# A nanobody against a Cro/CI family regulator

Let's begin with a phenylalanine. It sits in a helix of our target, a Cro/CI family transcriptional regulator from Oceanospirillales, and it is the one aromatic side chain in a site rich in charged residues.

Here is the target sequence, possibly a single domain of the protein: MNTYQKLLKRFDGNKSRVAKALGISQPAVTQWKGVIPRSQADRVDELTGGEISIAEIVRDHRRARQVRDK

And here is the starting binder, a 119-residue nanobody: QVQLAETGGGLVQPGGARTLSCAASESGARIVIIGWYRQAPGKPRELVAEIYHNGIISYGDSLKGRFTISRDNAANTVNLQMNNLAPEDTALYYCNALALARGRLYTYWGQGTQVTVSS

This is the structural model for those sequences.
């Protein structure tokens, strides 16, 4: 389970709840396409008290790019 | 830890108004979302209204602007003002919170308070 899936699960699978907690629109969350962007990493880390860390988000972002480029 | 205590339930006439209050008590925890759910007999539990830590408010779809949620930071309470009540608003109303504790998000529920709208 990647960082996006963990975040979504903590908010009951609800993209709208995720968006509101981060102060962004729900379409913005949908445009993540299952990978938390680096621009939101600090906010997600703070929101979750480090359960979902900047380092983990960056790692998942890089893994998603590598899979896509195959 | 979060403890939630609801007050303000009871019997209400149709067309009437009532305010529910949820007293929140947190120790070593930070509330991210706090609000109200309800469960009517024979129906699933549904969101009524909630407030996010950043002040954003969200309402359940079926309330047609009749309910208002607010937070009193001095009293550490979350209040639900209900107006123009109808028999279909009869339900057990629960305070609910999503809070950060011990490095993880947990969900907390109150015991609930009954609102009964008699026809």
């Amino acid at each position: 389970m990647n960082t996006y899936q963990k975040l979504l699960k903590r908010f009951d699978g609800n993209k709208s709840r995720v968006a509101k907690a981060l102060g962004i629109s729900q379409p913005a969350v949908t445009q993540w396409k299952g990978v938390i962007p680096r621009s939101q990493a600090d906010r997600v880390d703070e929101l979750t008290g480090g359960e979902i860390s900047i380092a983990e988000i960056v790692r998942d972002h890089r893994r998603a790019r590598q899979v896509r480029d195959k | 830890q979060v403890q939630l205590a609801e007050t303000g339930g009871g019997l209400v006439q149709p067309g009437g108004a009532r305010t529910l209050s949820c007293a929140a008590s947190e120790s070593g925890a930070r509330i991210v979302i706090i609000g109200w759910y309800r469960q009517a007999p024979g129906k699933p539990r549904e969101l009524v209204a909630e407030i996010y830590h950043n002040g954003i408010i969200s309402y359940g779809d079926s309330l047609k602007g009749r309910f208002t949620i607010s937070r009193d930071n001095a009293a550490n309470t979350v209040n639900l003002q209900m107006n123009n009540l109808a028999p279909e608003d009869t339900a057990l109303y629960y305070c609910n919170a999503l809070a950060l504790a011990r490095g993880r998000l947990y969900t907390y529920w109150g015991q609930g308070t009954q609102v009964t709208v008699s026809s």

Every structure and binding effect you will see is computed, not measured. Numbering runs sequentially along each chain rather than following an antibody scheme.

That phenylalanine is Phe11, and the binder's Val32, Ile33, Leu98 and Leu105 gather around it. CDR2 faces the target's Arg17, Lys20 and Ala21, while CDR3 reaches Arg10 and the stretch from Thr48 to Glu51. Each round mutates the best design so far, which we call the parent.

## Round 1: p.Leu98Tyr

With p.Leu98Tyr in CDR3, predicted binding falls behind the parent's. Leucine packs against the target's Phe11, whereas tyrosine contacts and hydrogen-bonds to Asp12 and Arg17. The binder's Tyr37 also gains a bond to Arg17, while its Ser58 loses packing on Lys20. The new polar contacts apparently cannot replace the nonpolar fit against the ring, so we keep leucine.

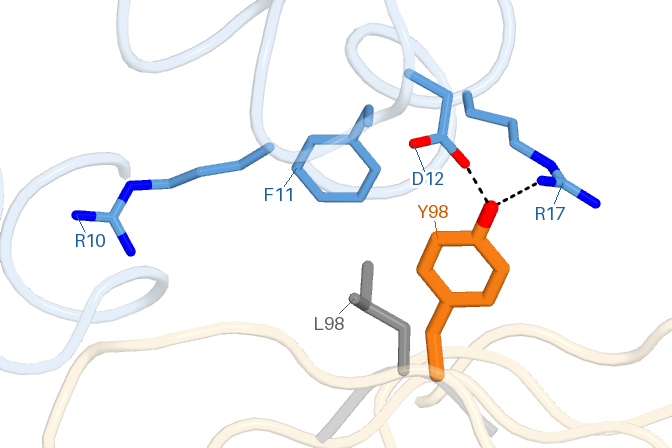
Here is p.Leu98Tyr near the target's Arg10, Phe11, Asp12 and Arg17, with the old side chain gray, the new one orange and target residues blue. In every panel, a dashed line is a polar contact in that particular model; the description keeps to bonds found in a majority of the models.

## Round 2: p.Glu50Gln/p.Ser58Asp

In this binder, p.Glu50Gln/p.Ser58Asp sharply reduces predicted binding, leaving no reliable pose. In the parent's CDR2, Glu50 forms a salt bridge with the target's Arg17, and Ser58 hydrogen-bonds to Lys20. Glutamine removes the bridge's negative charge, a plausible cause, but aspartate may contribute too. The parent stays.

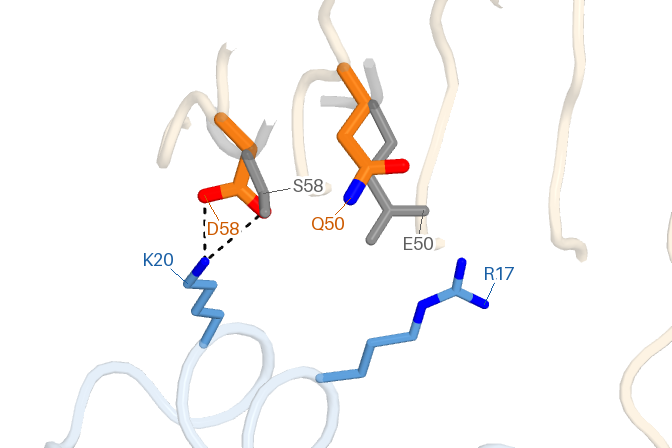
We see p.Glu50Gln/p.Ser58Asp with the target's Arg17 and Lys20.

## Round 3: p.Gly103Arg

For p.Gly103Arg, predicted binding improves on the parent. This CDR3 glycine only grazes the target's Thr48 and Glu51, and arginine grazes those plus Gly49. The contacts don't explain the gain, though a positive charge near Glu51 may help. We carry Arg103 forward.

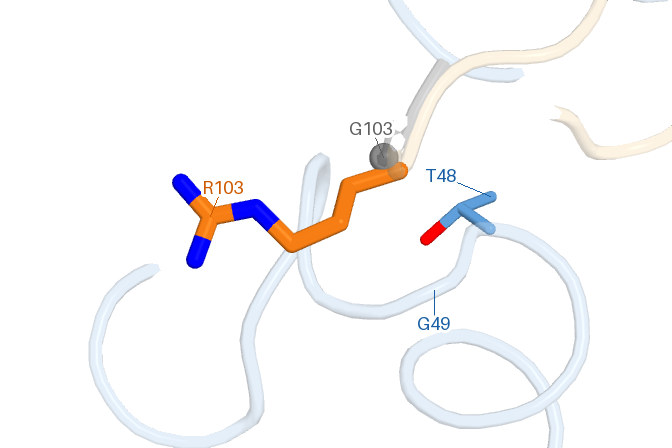
This is p.Gly103Arg beside the target's Thr48 and Gly49.

## Round 4: p.Ile56Leu

The p.Ile56Leu variant's modelled grip is about as tight as before. Both isomers pack against the target's Lys20 from CDR2, suggesting that its long hydrocarbon stem accepts either shape. Isoleucine remains.

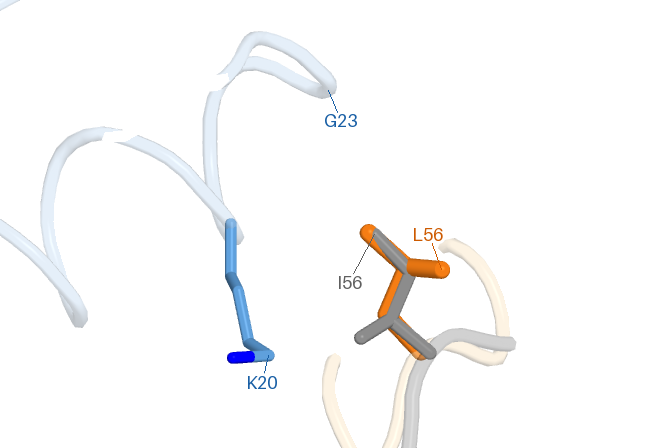
The target's Lys20 and Gly23 are drawn with p.Ile56Leu.

## Round 5: p.His53Phe/p.Thr107Asn

Following p.His53Phe/p.Thr107Asn, the complex is predicted to be less stable. His53 in CDR2 hydrogen-bonds to the backbone of the target's Ala21; phenylalanine packs on Ala21 and Leu47 but cannot make that bond. In CDR3, neither residue at 107 makes a lasting contact, Arg103 gains a bond to the target's Gly49 backbone, and Arg104 loses its packing on Glu51. The lost histidine bond is a likely, though unisolated, cause. We keep neither mutation.

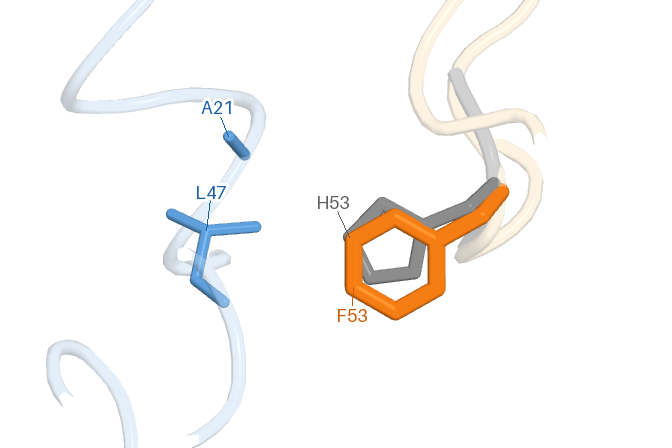
Here p.His53Phe appears with the target's Ala21 and Leu47.

## Round 6: p.Leu98Ala

Against this target, p.Leu98Ala is a large predicted step back, and no convincing complex emerges. Alanine's methyl group is probably too short to cover the target's Phe11. With tyrosine also faring worse, this position seems to want a medium-sized nonpolar side chain. Leucine stays.

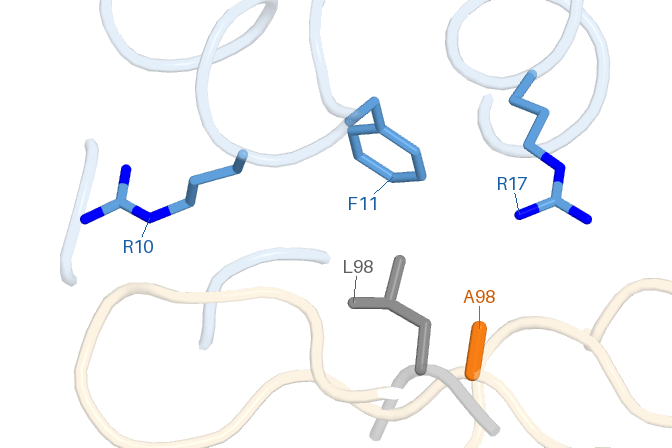
The view shows p.Leu98Ala with the target's Arg10, Phe11 and Arg17.

## Round 7: p.Val32Ser/p.Leu98Ile

Together, p.Val32Ser/p.Leu98Ile greatly weakens predicted binding, and the pose becomes uncertain. Val32 in CDR1 normally packs against the target's Phe11 and Leu47. Serine puts a hydroxyl into that greasy patch, while isoleucine moves the branch point of another Phe11 partner. Either could spoil the fit, and both are dropped.

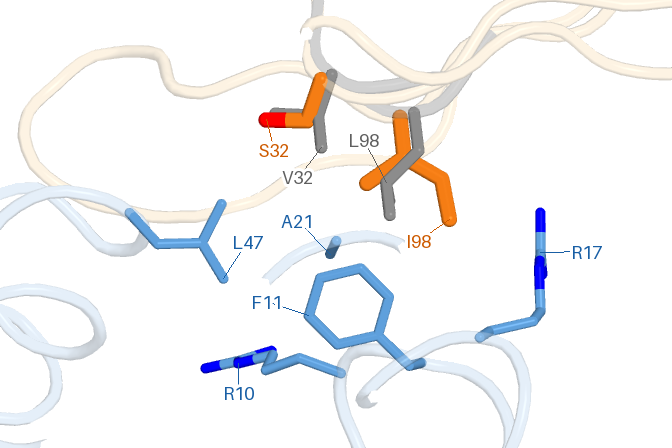
We see p.Val32Ser/p.Leu98Ile among the target's Arg10, Phe11, Arg17, Ala21 and Leu47.

## Round 8: p.Glu50Trp/p.Leu105His

With p.Glu50Trp/p.Leu105His, computed binding deteriorates badly, with no dependable placement of the binder. Bulky, neutral tryptophan cannot form the salt bridge to the target's Arg17. Histidine makes position 105 in CDR3 more polar, where leucine lies against Arg10 and Phe11. We cannot divide the blame, and the parent stands.

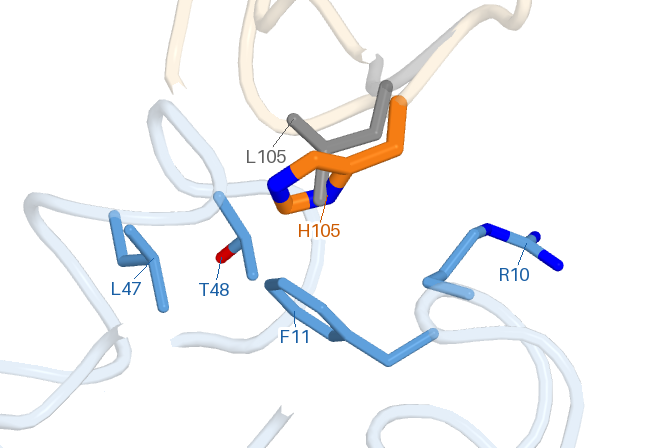
Here is p.Leu105His, overlaid on the parent's pose, with the target's Arg10, Phe11, Leu47 and Thr48.

## Round 9: p.Glu50Ser/p.Leu100Met

The p.Glu50Ser/p.Leu100Met variant's predicted grip is far looser, without a trustworthy pose. Serine lacks the charge and reach to bridge to the target's Arg17, and flexible methionine replaces a CDR3 leucine resting on Thr48 and Gly49. Suspicion grows around position 50, though it has not changed alone. We discard both.

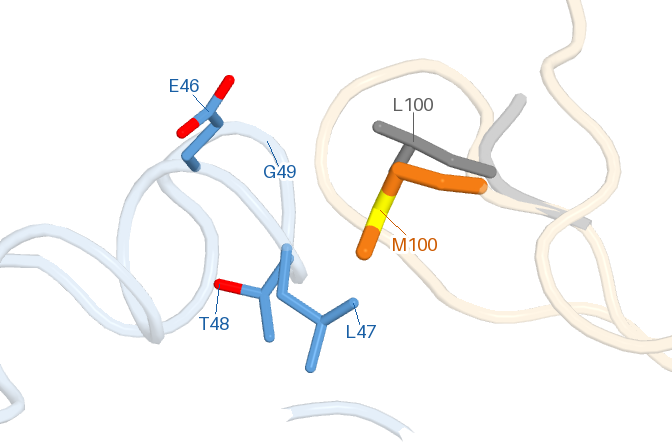
This overlay on the parent's pose shows p.Leu100Met with the target's Glu46, Leu47, Thr48 and Gly49.

## Round 10: p.Ile33Leu

Following p.Ile33Leu, the modelled complex is much less stable, and its arrangement is unresolved. Ile33 in CDR1 packs on the target's Phe11. Leucine is equally large and nonpolar, so branching presumably matters, either against the ring or in supporting the binder's own fold. Notice that the same swap is harmless at 56. We retain isoleucine.

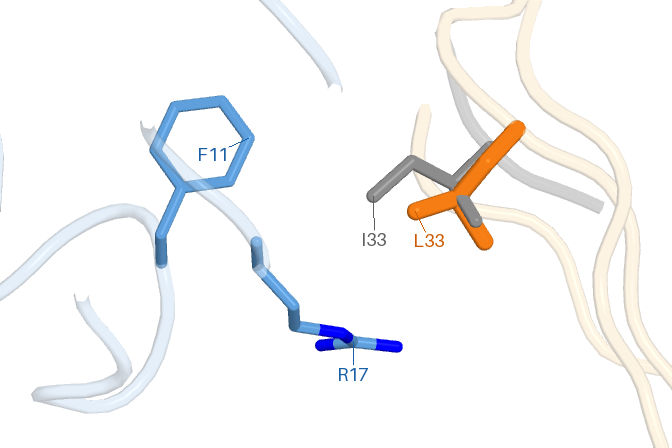
The target's Phe11 and Arg17 are shown with p.Ile33Leu.

## Round 11: p.Ile56Pro/p.Ser58Thr

For p.Ile56Pro/p.Ser58Thr, we predict essentially no change from the parent. Proline still packs against the target's Lys20, and threonine's hydroxyl preserves serine's hydrogen bond to it, though not the packing. This part of CDR2 seems accommodating, but without a gain the parent stays.

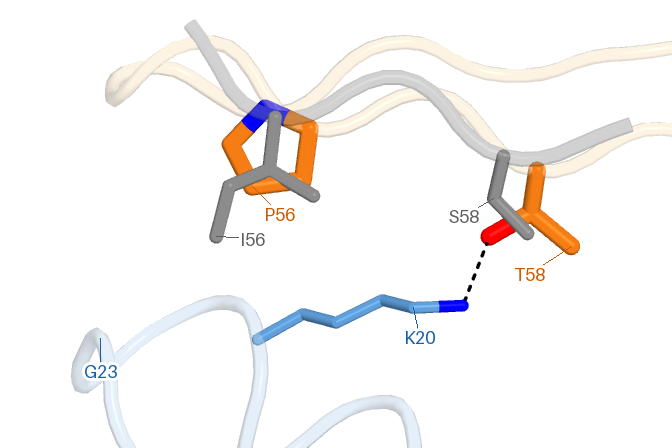
We see p.Ile56Pro/p.Ser58Thr beside the target's Lys20 and Gly23.

## Round 12: p.Tyr52Leu

In this binder, p.Tyr52Leu cuts predicted binding severely, and no credible pose remains. Tyr52 in CDR2 lies against the target's Arg17, Lys20 and Ala21. A broad aromatic ring suits long, positively charged side chains, and leucine probably cannot cover the same surface. Tyrosine stays.

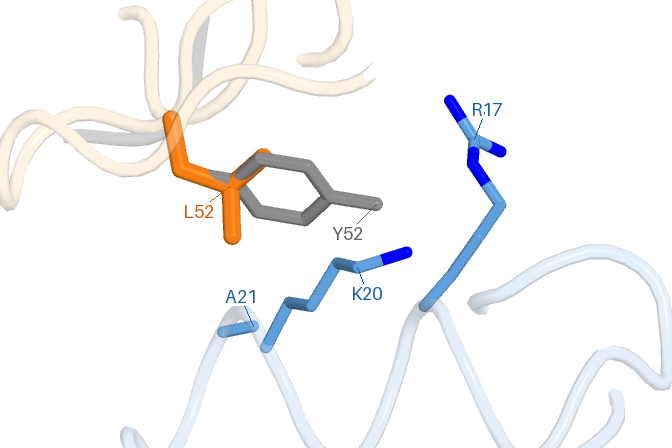
Here p.Tyr52Leu is placed on the parent's pose, with the target's Arg17, Lys20 and Ala21.

## Round 13: p.Ser58Gln/p.Leu100Thr

With p.Ser58Gln/p.Leu100Thr, computed binding improves. Glutamine keeps the hydrogen bond and packing with the target's Lys20, and threonine still rests on Thr48 and Gly49. What's new is at the binder's Leu105, which now packs on Thr48 and bonds to Glu51 through its backbone. Perhaps the smaller threonine lets CDR3 settle closer, but neither mutation is tested alone. Both join the parent.

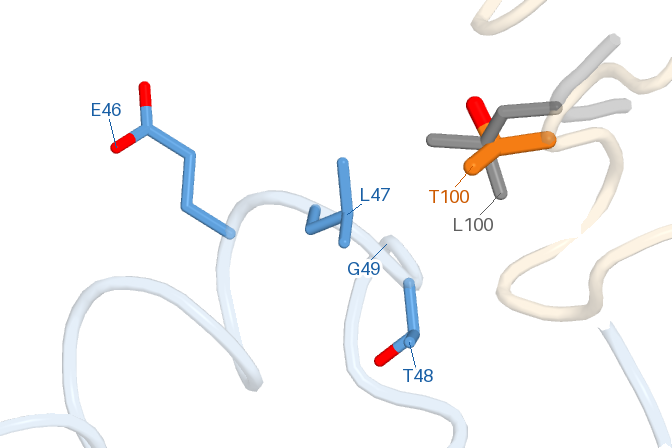
This is p.Leu100Thr with the target's Glu46, Leu47, Thr48 and Gly49.

## Round 14: p.Gln58Phe/p.Thr100Ile

The p.Gln58Phe/p.Thr100Ile variant's expected grip is much looser, with no well-defined pose. Phenylalanine cannot take over the hydrogen bond to the target's Lys20, and isoleucine replaces a hydroxyl with more bulk beside Thr48 and Gly49. Since leucine is tolerated at 100, nonpolar character there is an unlikely explanation by itself. We keep Gln58 and Thr100.

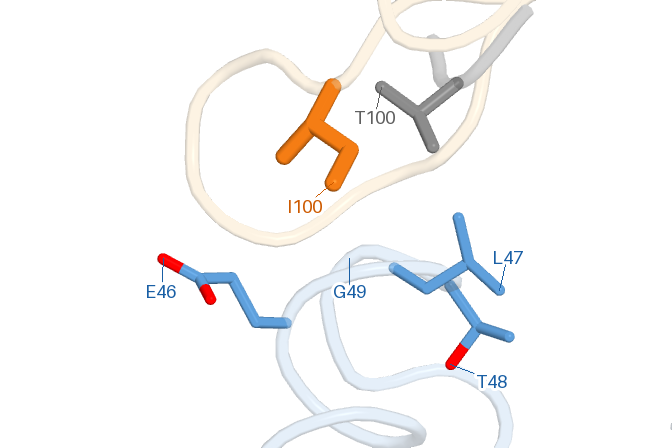
The view shows p.Thr100Ile near the target's Glu46, Leu47, Thr48 and Gly49.

## Round 15: p.Ile33Leu/p.Glu50Asp

Following p.Ile33Leu/p.Glu50Asp, the predicted complex is far less stable and cannot be placed reliably. Aspartate keeps the charge that pairs with the target's Arg17, but is one carbon shorter. However, p.Ile33Leu, next to Phe11, already has this effect alone, so we learn little about aspartate. Neither is retained.

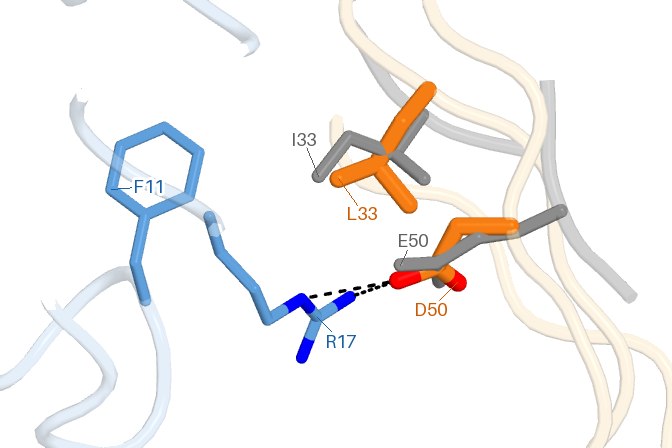
Here is p.Ile33Leu/p.Glu50Asp with the target's Phe11 and Arg17.

## Round 16: p.Ala101Arg/p.Tyr106Arg

Against the target, p.Ala101Arg/p.Tyr106Arg is a predicted improvement on the parent. Neither original CDR3 residue makes a persistent contact, nor does Arg101. Arg106, though, forms a salt bridge with the target's Glu51, despite approaching the like-charged Arg10. The binder's Leu105 gains a backbone bond to Arg10, while its Arg104 leaves both Arg10 and Glu51. The bridge is an appealing explanation, though not an isolated one. Both arginines go forward.

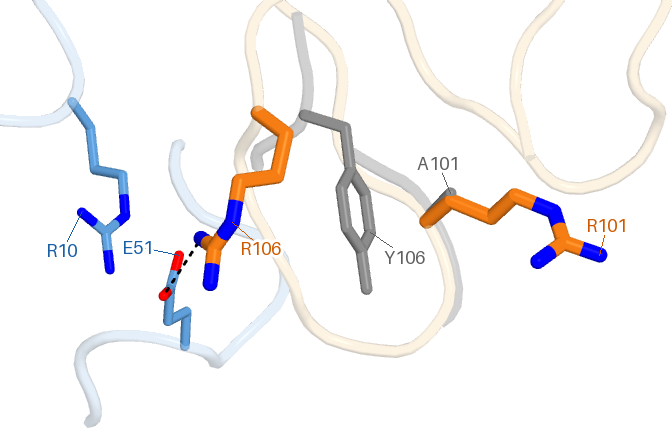
We see p.Ala101Arg/p.Tyr106Arg with the target's Arg10 and Glu51.

## Round 17: p.Arg106Leu/p.Thr107Ile

In this binder, p.Arg106Leu/p.Thr107Ile strongly reduces predicted binding. The salt bridge to the target's Glu51 disappears, as does Thr107's faint touch on Arg10 and Asp12, and neither replacement makes a lasting contact. The binder's Leu105 loses its backbone bond to Arg10, and its Arg104 returns toward that positive charge. This supports a role for Arg106, although position 107 changes too. The parent stands.

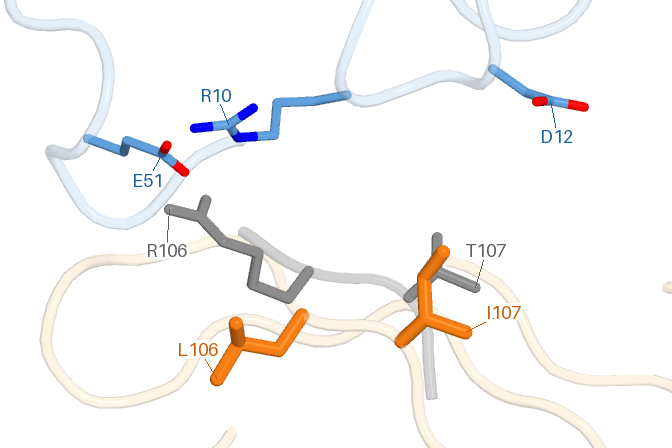
The target's Arg10, Asp12 and Glu51 accompany p.Arg106Leu/p.Thr107Ile.

## Round 18: p.Arg30Lys

For p.Arg30Lys, predicted binding persists about unchanged. Arg30 in CDR1 hydrogen-bonds to the backbone of the target's Glu46, while lysine only brushes that residue. The bond appears dispensable, at least with the charge preserved. We keep arginine.

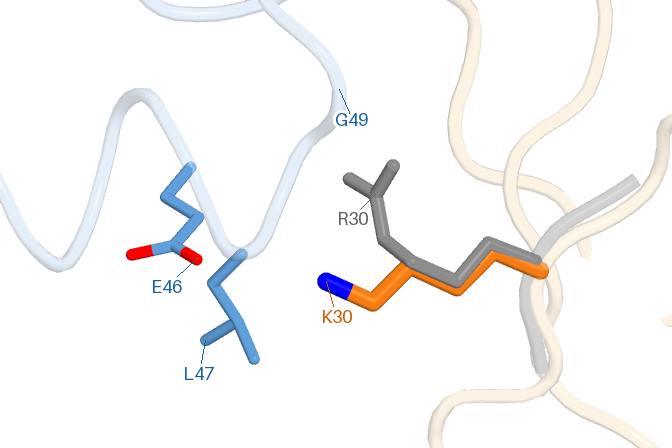
This is p.Arg30Lys near the target's Glu46, Leu47 and Gly49.

## What this target asks of a binder

The best design comes from round 16 and carries p.Ser58Gln/p.Leu100Thr/p.Ala101Arg/p.Gly103Arg/p.Tyr106Arg. It is predicted to bind far better than the start, with a confidently modelled interface in which Arg103 bonds to the target's Gly50 backbone.

Here is its sequence: QVQLAETGGGLVQPGGARTLSCAASESGARIVIIGWYRQAPGKPRELVAEIYHNGIIQYGDSLKGRFTISRDNAANTVNLQMNNLAPEDTALYYCNALATRRRRLRTYWGQGTQVTVSS

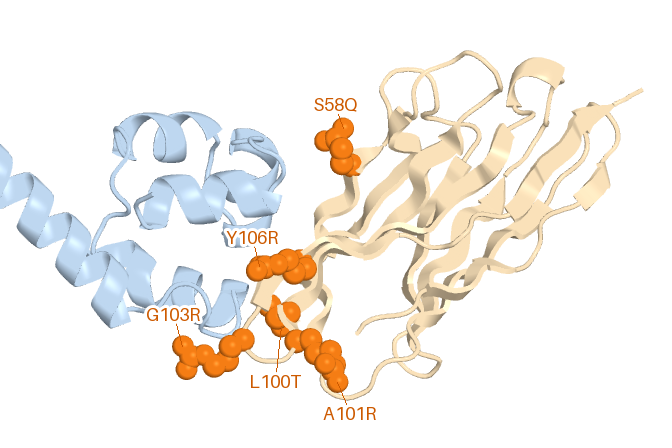
The whole final complex shows the target in pale blue, the binder in pale orange and side chains differing from the start as orange spheres.

So we return to the target's Phe11. The predictions favor a closely fitted nonpolar cluster around it, made of the binder's Val32, Ile33, Leu98 and Leu105, with the clearest evidence at 33 and 98.

Along the target's Arg17, Lys20 and Ala21, they favor aromatic Tyr52 and, judging from paired mutations, acidic Glu50 and hydrogen-bonding side chains at 53 and 58. Near the target's Thr48 to Glu51, they favor Arg103 and, again from pairs, compact Thr100 and a salt-bridging Arg106. The binder's positions 30 and 56 allow some freedom.

What the predictions advise against is reshaping the Phe11 cluster, even with an isomer, replacing Tyr52's ring with a smaller aliphatic group, or, less certainly, giving up the salt bridges to the target's Arg17 and Glu51.